Designing a minibinder for 2-oxoacid:ferredoxin oxidoreductase subunit gamma

The surface this binder covers is a patchwork of glycine-rich loops, nonpolar side chains and scattered polar and charged groups. It belongs to the gamma subunit of 2-oxoacid:ferredoxin oxidoreductase from Eubacteriales, and the 68-residue helical binder meets it mainly with its third helix. Every structure and outcome here is a computed prediction, presumably a sensible guess, and none has been measured.

Target sequence: MQHRVIISGFGGQGVVSAGRILAYCGMIEDKKVSCLPSYGPEMRGGTANCHVIVSDEDFGSPVLNSATALIAMNNPSLEKFESVVEEGGIIIADSSLVDKKPSRKDIKVCYVPATNKAFEMGNAAFANIILLGKLIGETGIVSEDNFENALYKILSQNKHHLIPAEMEALKYGIEYKE

Starting binder sequence: SIKVFIEAAKKLIRQYLNGEISYEELMKLIEKLVKEAIKDDGEDEDEYTIEKYYTIFYYYLFKFEKQQ

Predicted structure:
Amino acid sequence: MQHRVIISGFGGQGVVSAGRILAYCGMIEDKKVSCLPSYGPEMRGGTANCHVIVSDEDFGSPVLNSATALIAMNNPSLEKFESVVEEGGIIIADSSLVDKKPSRKDIKVCYVPATNKAFEMGNAAFANIILLGKLIGETGIVSEDNFENALYKILSQNKHHLIPAEMEALKYGIEYKE
Amino acid sequence: SIKVFIEAAKKLIRQYLNGEISYEELMKLIEKLVKEAIKDDGEDEDEYTIEKYYTIFYYYLFKFEKQQ
């Protein structure tokens, strides 16, 4: 099984951070992984995306021509990358920040109010964790069990007290139904 | 504080949407506001904390754009 994920949004929205977490989970699971970040002309004023591969088998290039999944955190990302999603693939969009709808009939499109929910939980930084949770629930790209270990490795020590709440956010995303 | 950041960000967003400042000017001012909010709260200027404030900013930018 090979998962090819594009995570895309504005610079500063945690796009690259989400990609790193996902790739690290795959690495803990002994998968072949890559995470290739890309930034627009202005870091925080432009666009950002991350191409993540999590694969049982070796692969040649970290650059994606097609994706099995798209996480869209703004309307421009959905518009730019919806055509890159292969038939039978999935789009996960943050409905708190995305109101456009793709015209595709051959893919699954999931809207998750991730930023709204993160606000309810008291920390906007939980939004990308909720989106990753939805991806895990829909695709099984990585196991929930390894995610907590990944957070302990990726987050600085002064953020480790947030990890129980991060795992609640992940579970919300895993279980979310429209 | 996050409340002070939110109110200041909303003000800047309204100025942008009213045509008083450009998008480029908005983004420069938001970057400064994020740094001030982090310093005022005694937080580390790390990737996690920066992303928290930018997520808040983009949420209100989207919300106000829809209200036009």
């Amino acid at each position: 099984m090979q998962h090819r994920v594009i995570i895309s949004g504005f610079g500063g929205q945690g796009v690259v951070s989400a990609g790193r977490i996902l790739a690290y989970c795959g690495m803990i699971e002994d998968k072949k992984v890559s995470c290739l970040p890309s930034y627009g002309p202005e870091m925080r004023g432009g666009t950002a995306n991350c191409h993540v591969i999590v694969s049982d088998e070796d692969f040649g290039s970290p650059v994606l021509n097609s994706a099995t999944a798209l996480i869209a955190m703004n309307n421009p990302s959905l518009e730019k990358f919806e055509s890159v999603v292969e038939e039978g693939g999935i789009i996960i969009a943050d409905s708190s920040l995305v109101d456009k709808k793709p015209s595709r009939k051959d893919i699954k499109v999931c809207y998750v109010p991730a930023t709204n929910k993160a606000f309810e939980m008291g920390n906007a930084a939980f939004a990308n964790i909720i989106l990753l949770g939805k991806l895990i629930g829909e695709t099984g790209i990585v196991s929930e069990d390894n995610f907590e270990n990944a957070l302990y490795k990726i987050l600085s020590q002064n953020k480790h007290h947030l990890i129980p709440a991060e795992m609640e956010a992940l579970k919300y995303g895993i279980e979310y139904k429209e | 504080s996050i409340k002070v950041f939110i109110e200041a960000a909303k003000k800047l967003i309204r100025q942008y949407l009213n045509g008083e400042i450009s998008y480029e000017e908005l983004m420069k001012l938001i970057e400064k506001l994020v740094k001030e909010a982090i310093k005022d709260d005694g937080e580390d200027e790390d990737e996690y904390t920066i992303e928290k404030y930018y997520t808040i900013f983009y949420y209100y930018l989207f919300k106000f754009e829809k209200q036009q």

Each candidate makes one or two mutations in the baseline, the best binder so far, and is compared with it. Mutations carry forward only when a candidate becomes the new baseline.

Q: Is the Y59→W candidate a stronger binder than the starting design?

A: No, it is predicted to be weaker. Y59, on the third helix, rests against target S96, T115 and F119 and hydrogen bonds to target N116. Tryptophan keeps most of this, trading target S96 for L97, but binder I56 loses contact with target A124. The larger ring may disturb how the helix sits.

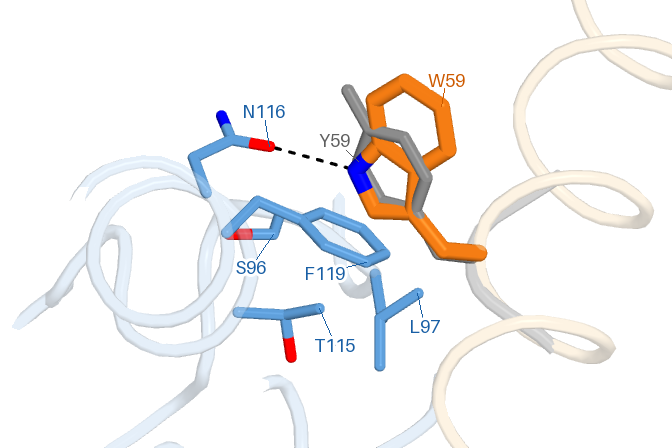
Y59→W, with the old side chain in gray, the new one in orange, and target S96, L97, T115, N116 and F119 in blue. In every panel, a dashed line is a polar contact in that particular model; the text follows the consensus of the predictions, so the two can differ.

Q: Does Y23→A/K66→I impair binding to the target?

A: Yes, predicted binding is severely impaired, and no reliable bound structure emerges. In the baseline, Y23 on the second helix touches target G45 and hydrogen bonds to its backbone, while K66 at the end of the third forms a salt bridge with target D99. Neither replacement can make those polar bonds, so either could be responsible.

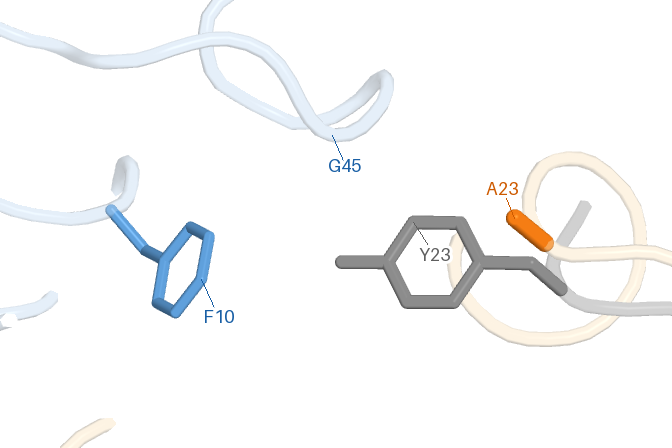
Y23→A, shown with target F10 and G45.

Q: True or false: Y59→F would cost the binder some of its binding.

A: False; predicted binding is about the same, and the baseline stays. Phenylalanine gives up the hydrogen bond to target N116 but still lies against it and against target T115 and F119, while binder Y23 packs less closely with target G45. At position 59, ring size appears to matter more than the hydroxyl.

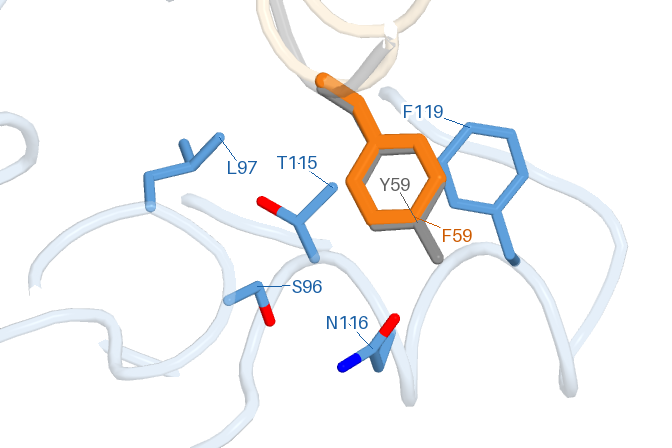
Y59→F, shown with target S96, L97, T115, N116 and F119.

Q: Does K52→N/Y58→K compromise recognition of the target?

A: Yes, modelled recognition is badly compromised, and the binder cannot be placed with confidence. Both positions lie on the third helix, where K52 touches target A125 and Y58 sits against target F10 and Q13, hydrogen bonding to the backbone of target G11. A flexible, charged lysine is probably a poor substitute for that ring, though the two effects cannot be separated.

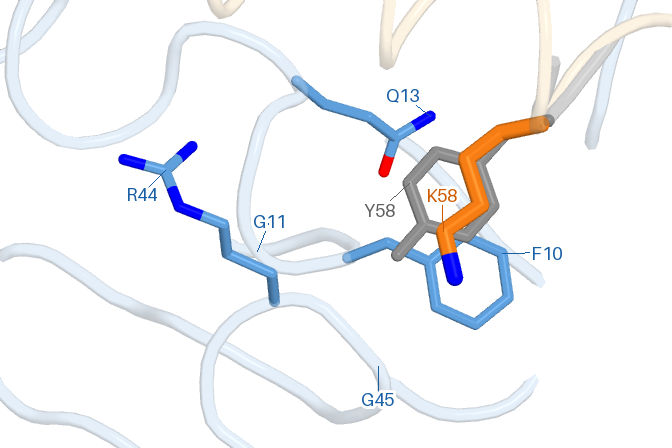
Y58→K, shown with target F10, G11, Q13, R44 and G45.

Q: Should F62→H be avoided?

A: No, it boosts predicted binding and becomes the baseline. F62, late in the third helix, touches the target loop from S96 through D99, whereas histidine keeps only target L97. The reduced contact does not explain the gain, although a smaller, more polar ring may suit a loop carrying serine and aspartate.

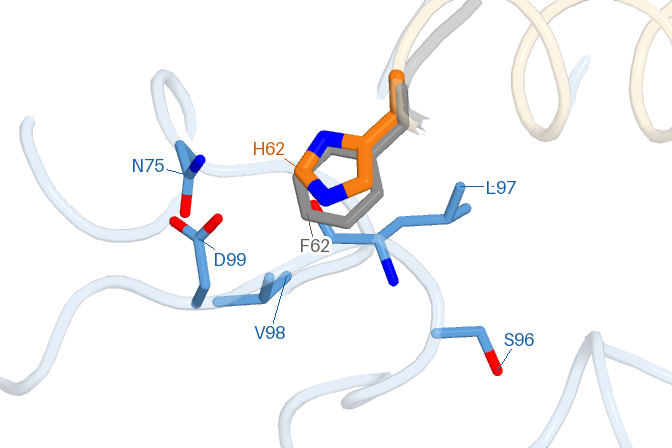
F62→H, shown with target N75, S96, L97, V98 and D99.

Q: Does I50→A improve binding, or is it a liability?

A: It is predicted to be a serious liability. I50, on the third helix, only grazes target R44, and alanine makes no lasting contact. Nearby, binder D46, E47 and Y48 lose polar bonds to target K159, S17 and N123, respectively, although binder E43 gains a salt bridge to K159. Isoleucine may brace the binder so that its neighbors line up.

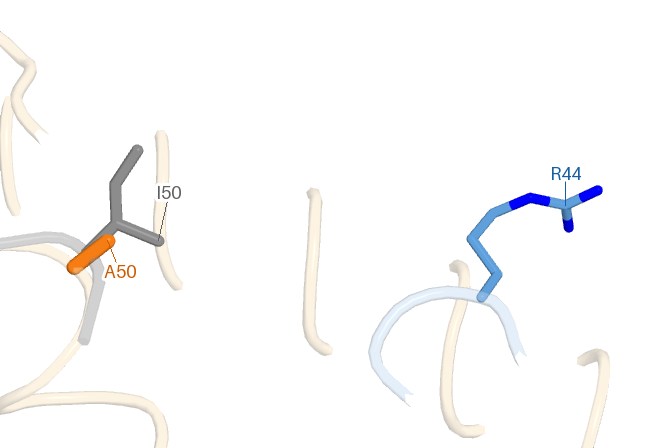
I50→A, shown with target R44.

Q: Is the Y23→F/I50→P candidate a stronger binder than the baseline?

A: No, it is computed to be far weaker, with no dependable bound arrangement. Phenylalanine lacks the hydroxyl that Y23 offers to the backbone of target G45. Proline replaces the isoleucine near target R44 and, lacking a backbone amide hydrogen, may distort the third helix. Both could contribute.

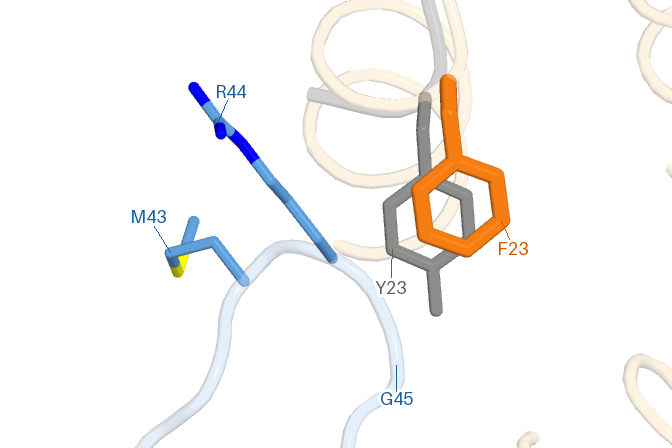
Y23→F, shown with target M43, R44 and G45.

Q: Does D44→L/K52→L impair binding?

A: Yes, binding is expected to suffer greatly. Binder D44, in the loop before the third helix, hydrogen bonds to target N158, which leucine merely brushes. L52 keeps the contact with target A125 and adds target A124, while binder I56 loses its own contact there. These sites may prefer polar residues, but neither mutation is tested alone.

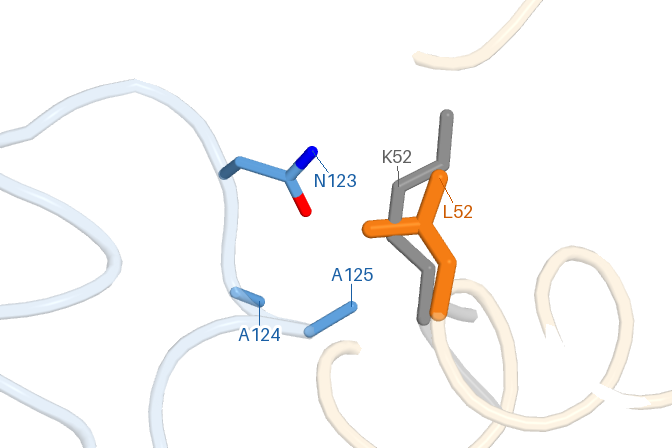
K52→L, shown with target N123, A124 and A125.

Q: True or false: Y48→F/Y54→E would cost the binder some of its binding.

A: True, much of the predicted binding is lost, and the complex becomes too uncertain to read. Y48, early in the third helix, nestles among target A125, L155, K159 and L162 and hydrogen bonds to target N123 and E166. Farther along, Y54 touches target G12 and R44. Losing the hydroxyl at 48 and exchanging a ring for a charge at 54 are both plausible causes.

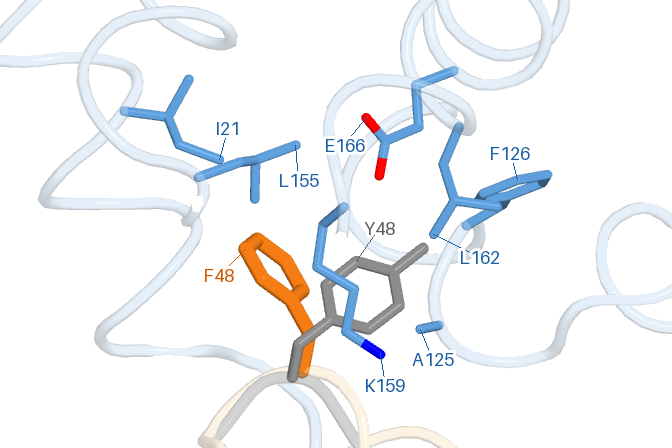
Y48→F, shown with target residues including A125, L155, K159, L162 and E166.

Q: Does Q15→K/Y54→M compromise recognition of the target?

A: No, predicted recognition improves, and both mutations join H62 in the baseline. Methionine keeps the contact with target G12 and exchanges target R44 for M43, while binder Y58 loses a hydrogen bond to the backbone of target R44. Position 15, on the first helix, has no stable target contact before or after. A flexible nonpolar chain may fit well at 54, but the lysine could also help indirectly.

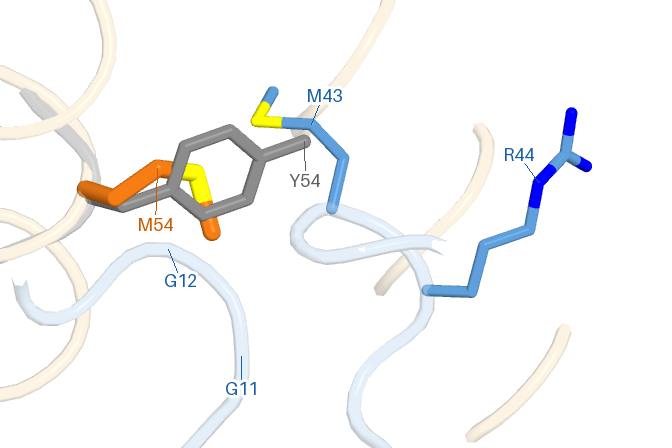
Y54→M, shown with target G11, G12, M43 and R44.

Q: Should E51→K/Y58→D be avoided?

A: Yes, modelled binding drops sharply. E51, on the third helix, touches target G12 and G14 and hydrogen bonds to target S17; lysine keeps G14 but bonds to target N128 and the backbone of target A125. Aspartate at 58 retains target F10 and loses target Q13 and G11. Other contacts shift too, with binder T49 losing its hydrogen bond to target K159. The new contacts apparently cannot repay the disruption along the glycine-rich loop.

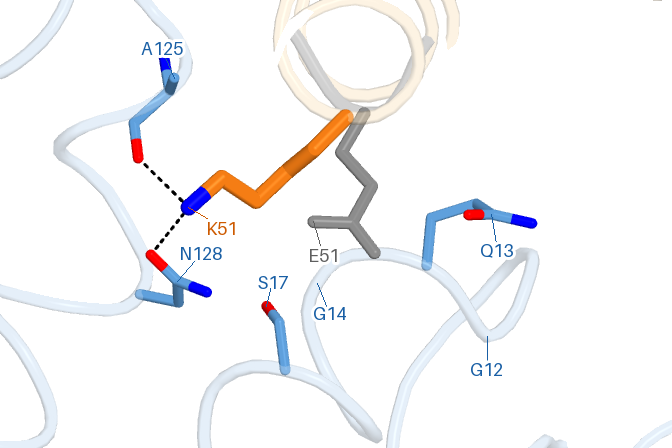
E51→K, shown with target G12, Q13, G14, S17, A125 and N128.

Q: Does E51→D improve binding, or is it a liability?

A: Neither; it is predicted to be about neutral, so the baseline keeps E51. The shorter aspartate still touches target G12 and G14 but loses the hydrogen bond to target S17, which suggests that this bond is dispensable.

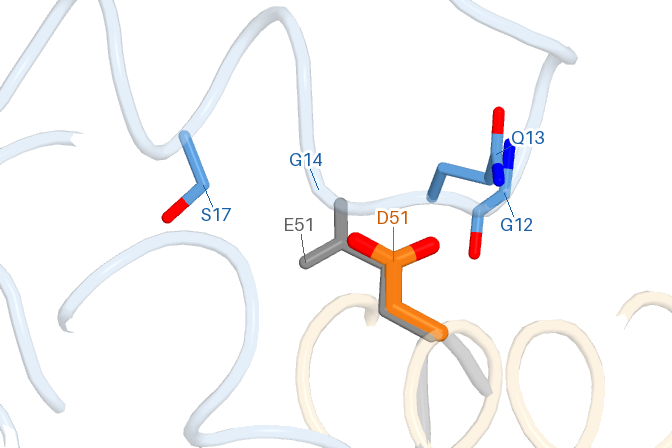
E51→D, shown with target G12, Q13, G14 and S17.

Q: Is the V34→I/M54→Y candidate a stronger binder than the baseline?

A: No, it is computed to be roughly equivalent and is not kept. Binder V34 and M54 both touch target M43, and neither replacement holds that contact, though tyrosine still meets target G12. Since tyrosine returns here without a clear cost, methionine alone cannot be credited with the earlier gain.

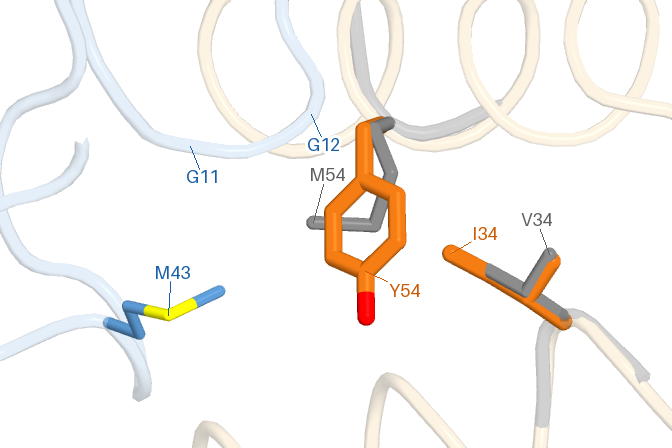
V34→I/M54→Y, shown with target G11, G12 and M43.

Q: Does M54→E impair binding?

A: Yes, predicted binding is impaired. Glutamate keeps target G12 but loses target M43, and binder M27 parts from target G45. Tyrosine also misses M43 and is tolerated, so the likelier problem is a negative charge placed against the glycine-rich loop.

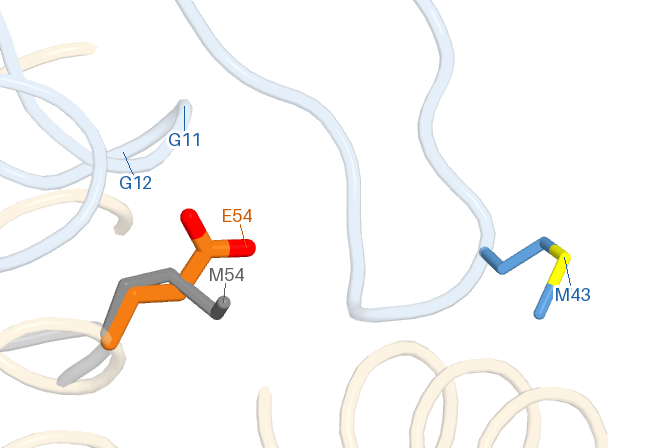
M54→E, shown with target G11, G12 and M43.

Q: True or false: I2→E/T49→N would cost the binder some of its binding.

A: False; it gains predicted binding and becomes the baseline. Position 2, on the first helix, has no persistent target contact either way, and N49, on the third, hydrogen bonds to target K159 as threonine does. Binder E43 gains a salt bridge to that lysine, while binder D44 loses its bond to target N158. The bridge may help, but the contacts do not settle which mutation matters.

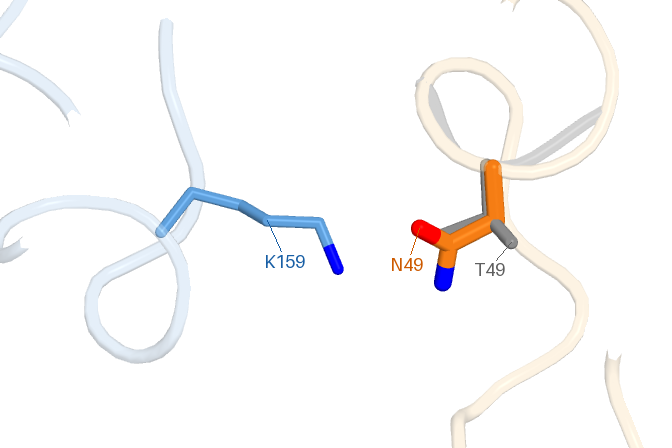
T49→N, shown with target K159.

Q: Does N49→Q compromise recognition of the target?

A: No, modelled recognition is essentially unaffected, and N49 stays. The longer glutamine only skims target K159, losing the hydrogen bond, and the salt bridge from binder E43 disappears too. Neither interaction seems essential, which weakens the case that the bridge explains the preceding gain.

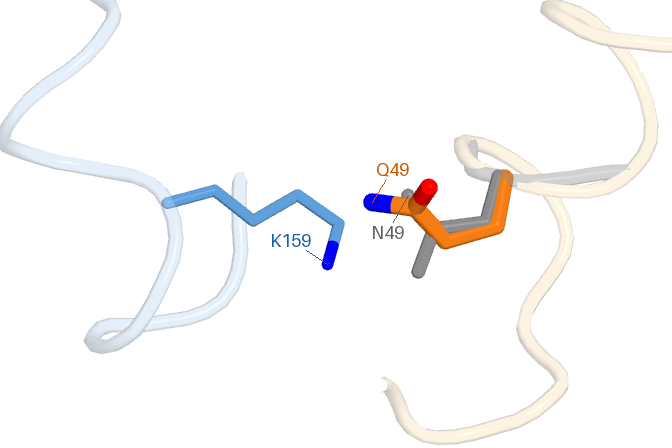
N49→Q, shown with target K159.

Q: Should Y48→F/Y59→F be avoided?

A: Yes, binding is expected to drop. Both rings stay against the target, but position 48 loses its hydrogen bonds to target N123 and E166, and position 59 its bond to target N116. Because Y59→F alone is neutral in the starting design, the Y48 hydroxyl is probably the more important loss.

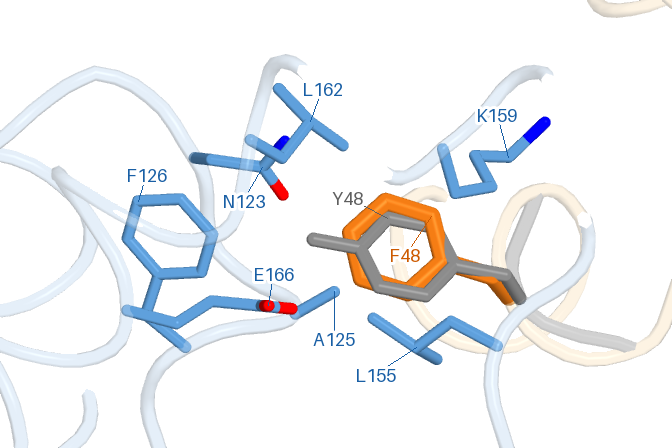
Y48→F, shown with target N123, A125, F126, L155, K159, L162 and E166.

The best design overall carries I2→E/Q15→K/T49→N/Y54→M/F62→H. It is predicted to bind far better than the starting design, and its interface is modelled with confidence.

Final binder sequence: SEKVFIEAAKKLIRKYLNGEISYEELMKLIEKLVKEAIKDDGEDEDEYNIEKYMTIFYYYLHKFEKQQ

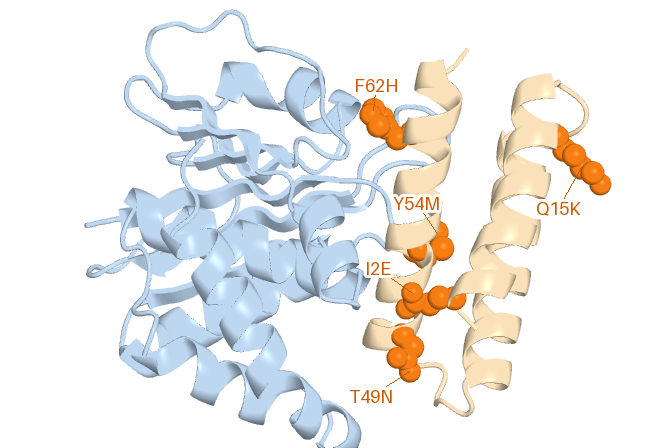
The whole final complex, with the target in pale blue, the binder in pale orange and the side chains that differ from the start as orange spheres.

For this target, the predictions favor a helix anchored by aromatic side chains. They point to tyrosine at binder position 48, bonding to target N123 and E166, and to tyrosine or phenylalanine at 59, against target T115 and F119. Tyrosine at 58, beside target F10 and G11, also looks important, although it is only changed alongside other residues. The same caution applies to keeping binder Y23, D44, K52 and K66.

Around these anchors, the predictions favor histidine over phenylalanine at 62, isoleucine at 50, and methionine or tyrosine at 54. Either acidic residue serves at 51, and either asparagine or glutamine at 49. They argue against tryptophan at 59, glutamate at 54, probably any charge at 58, and trimming position 50 to alanine, however little that residue seems to touch the target.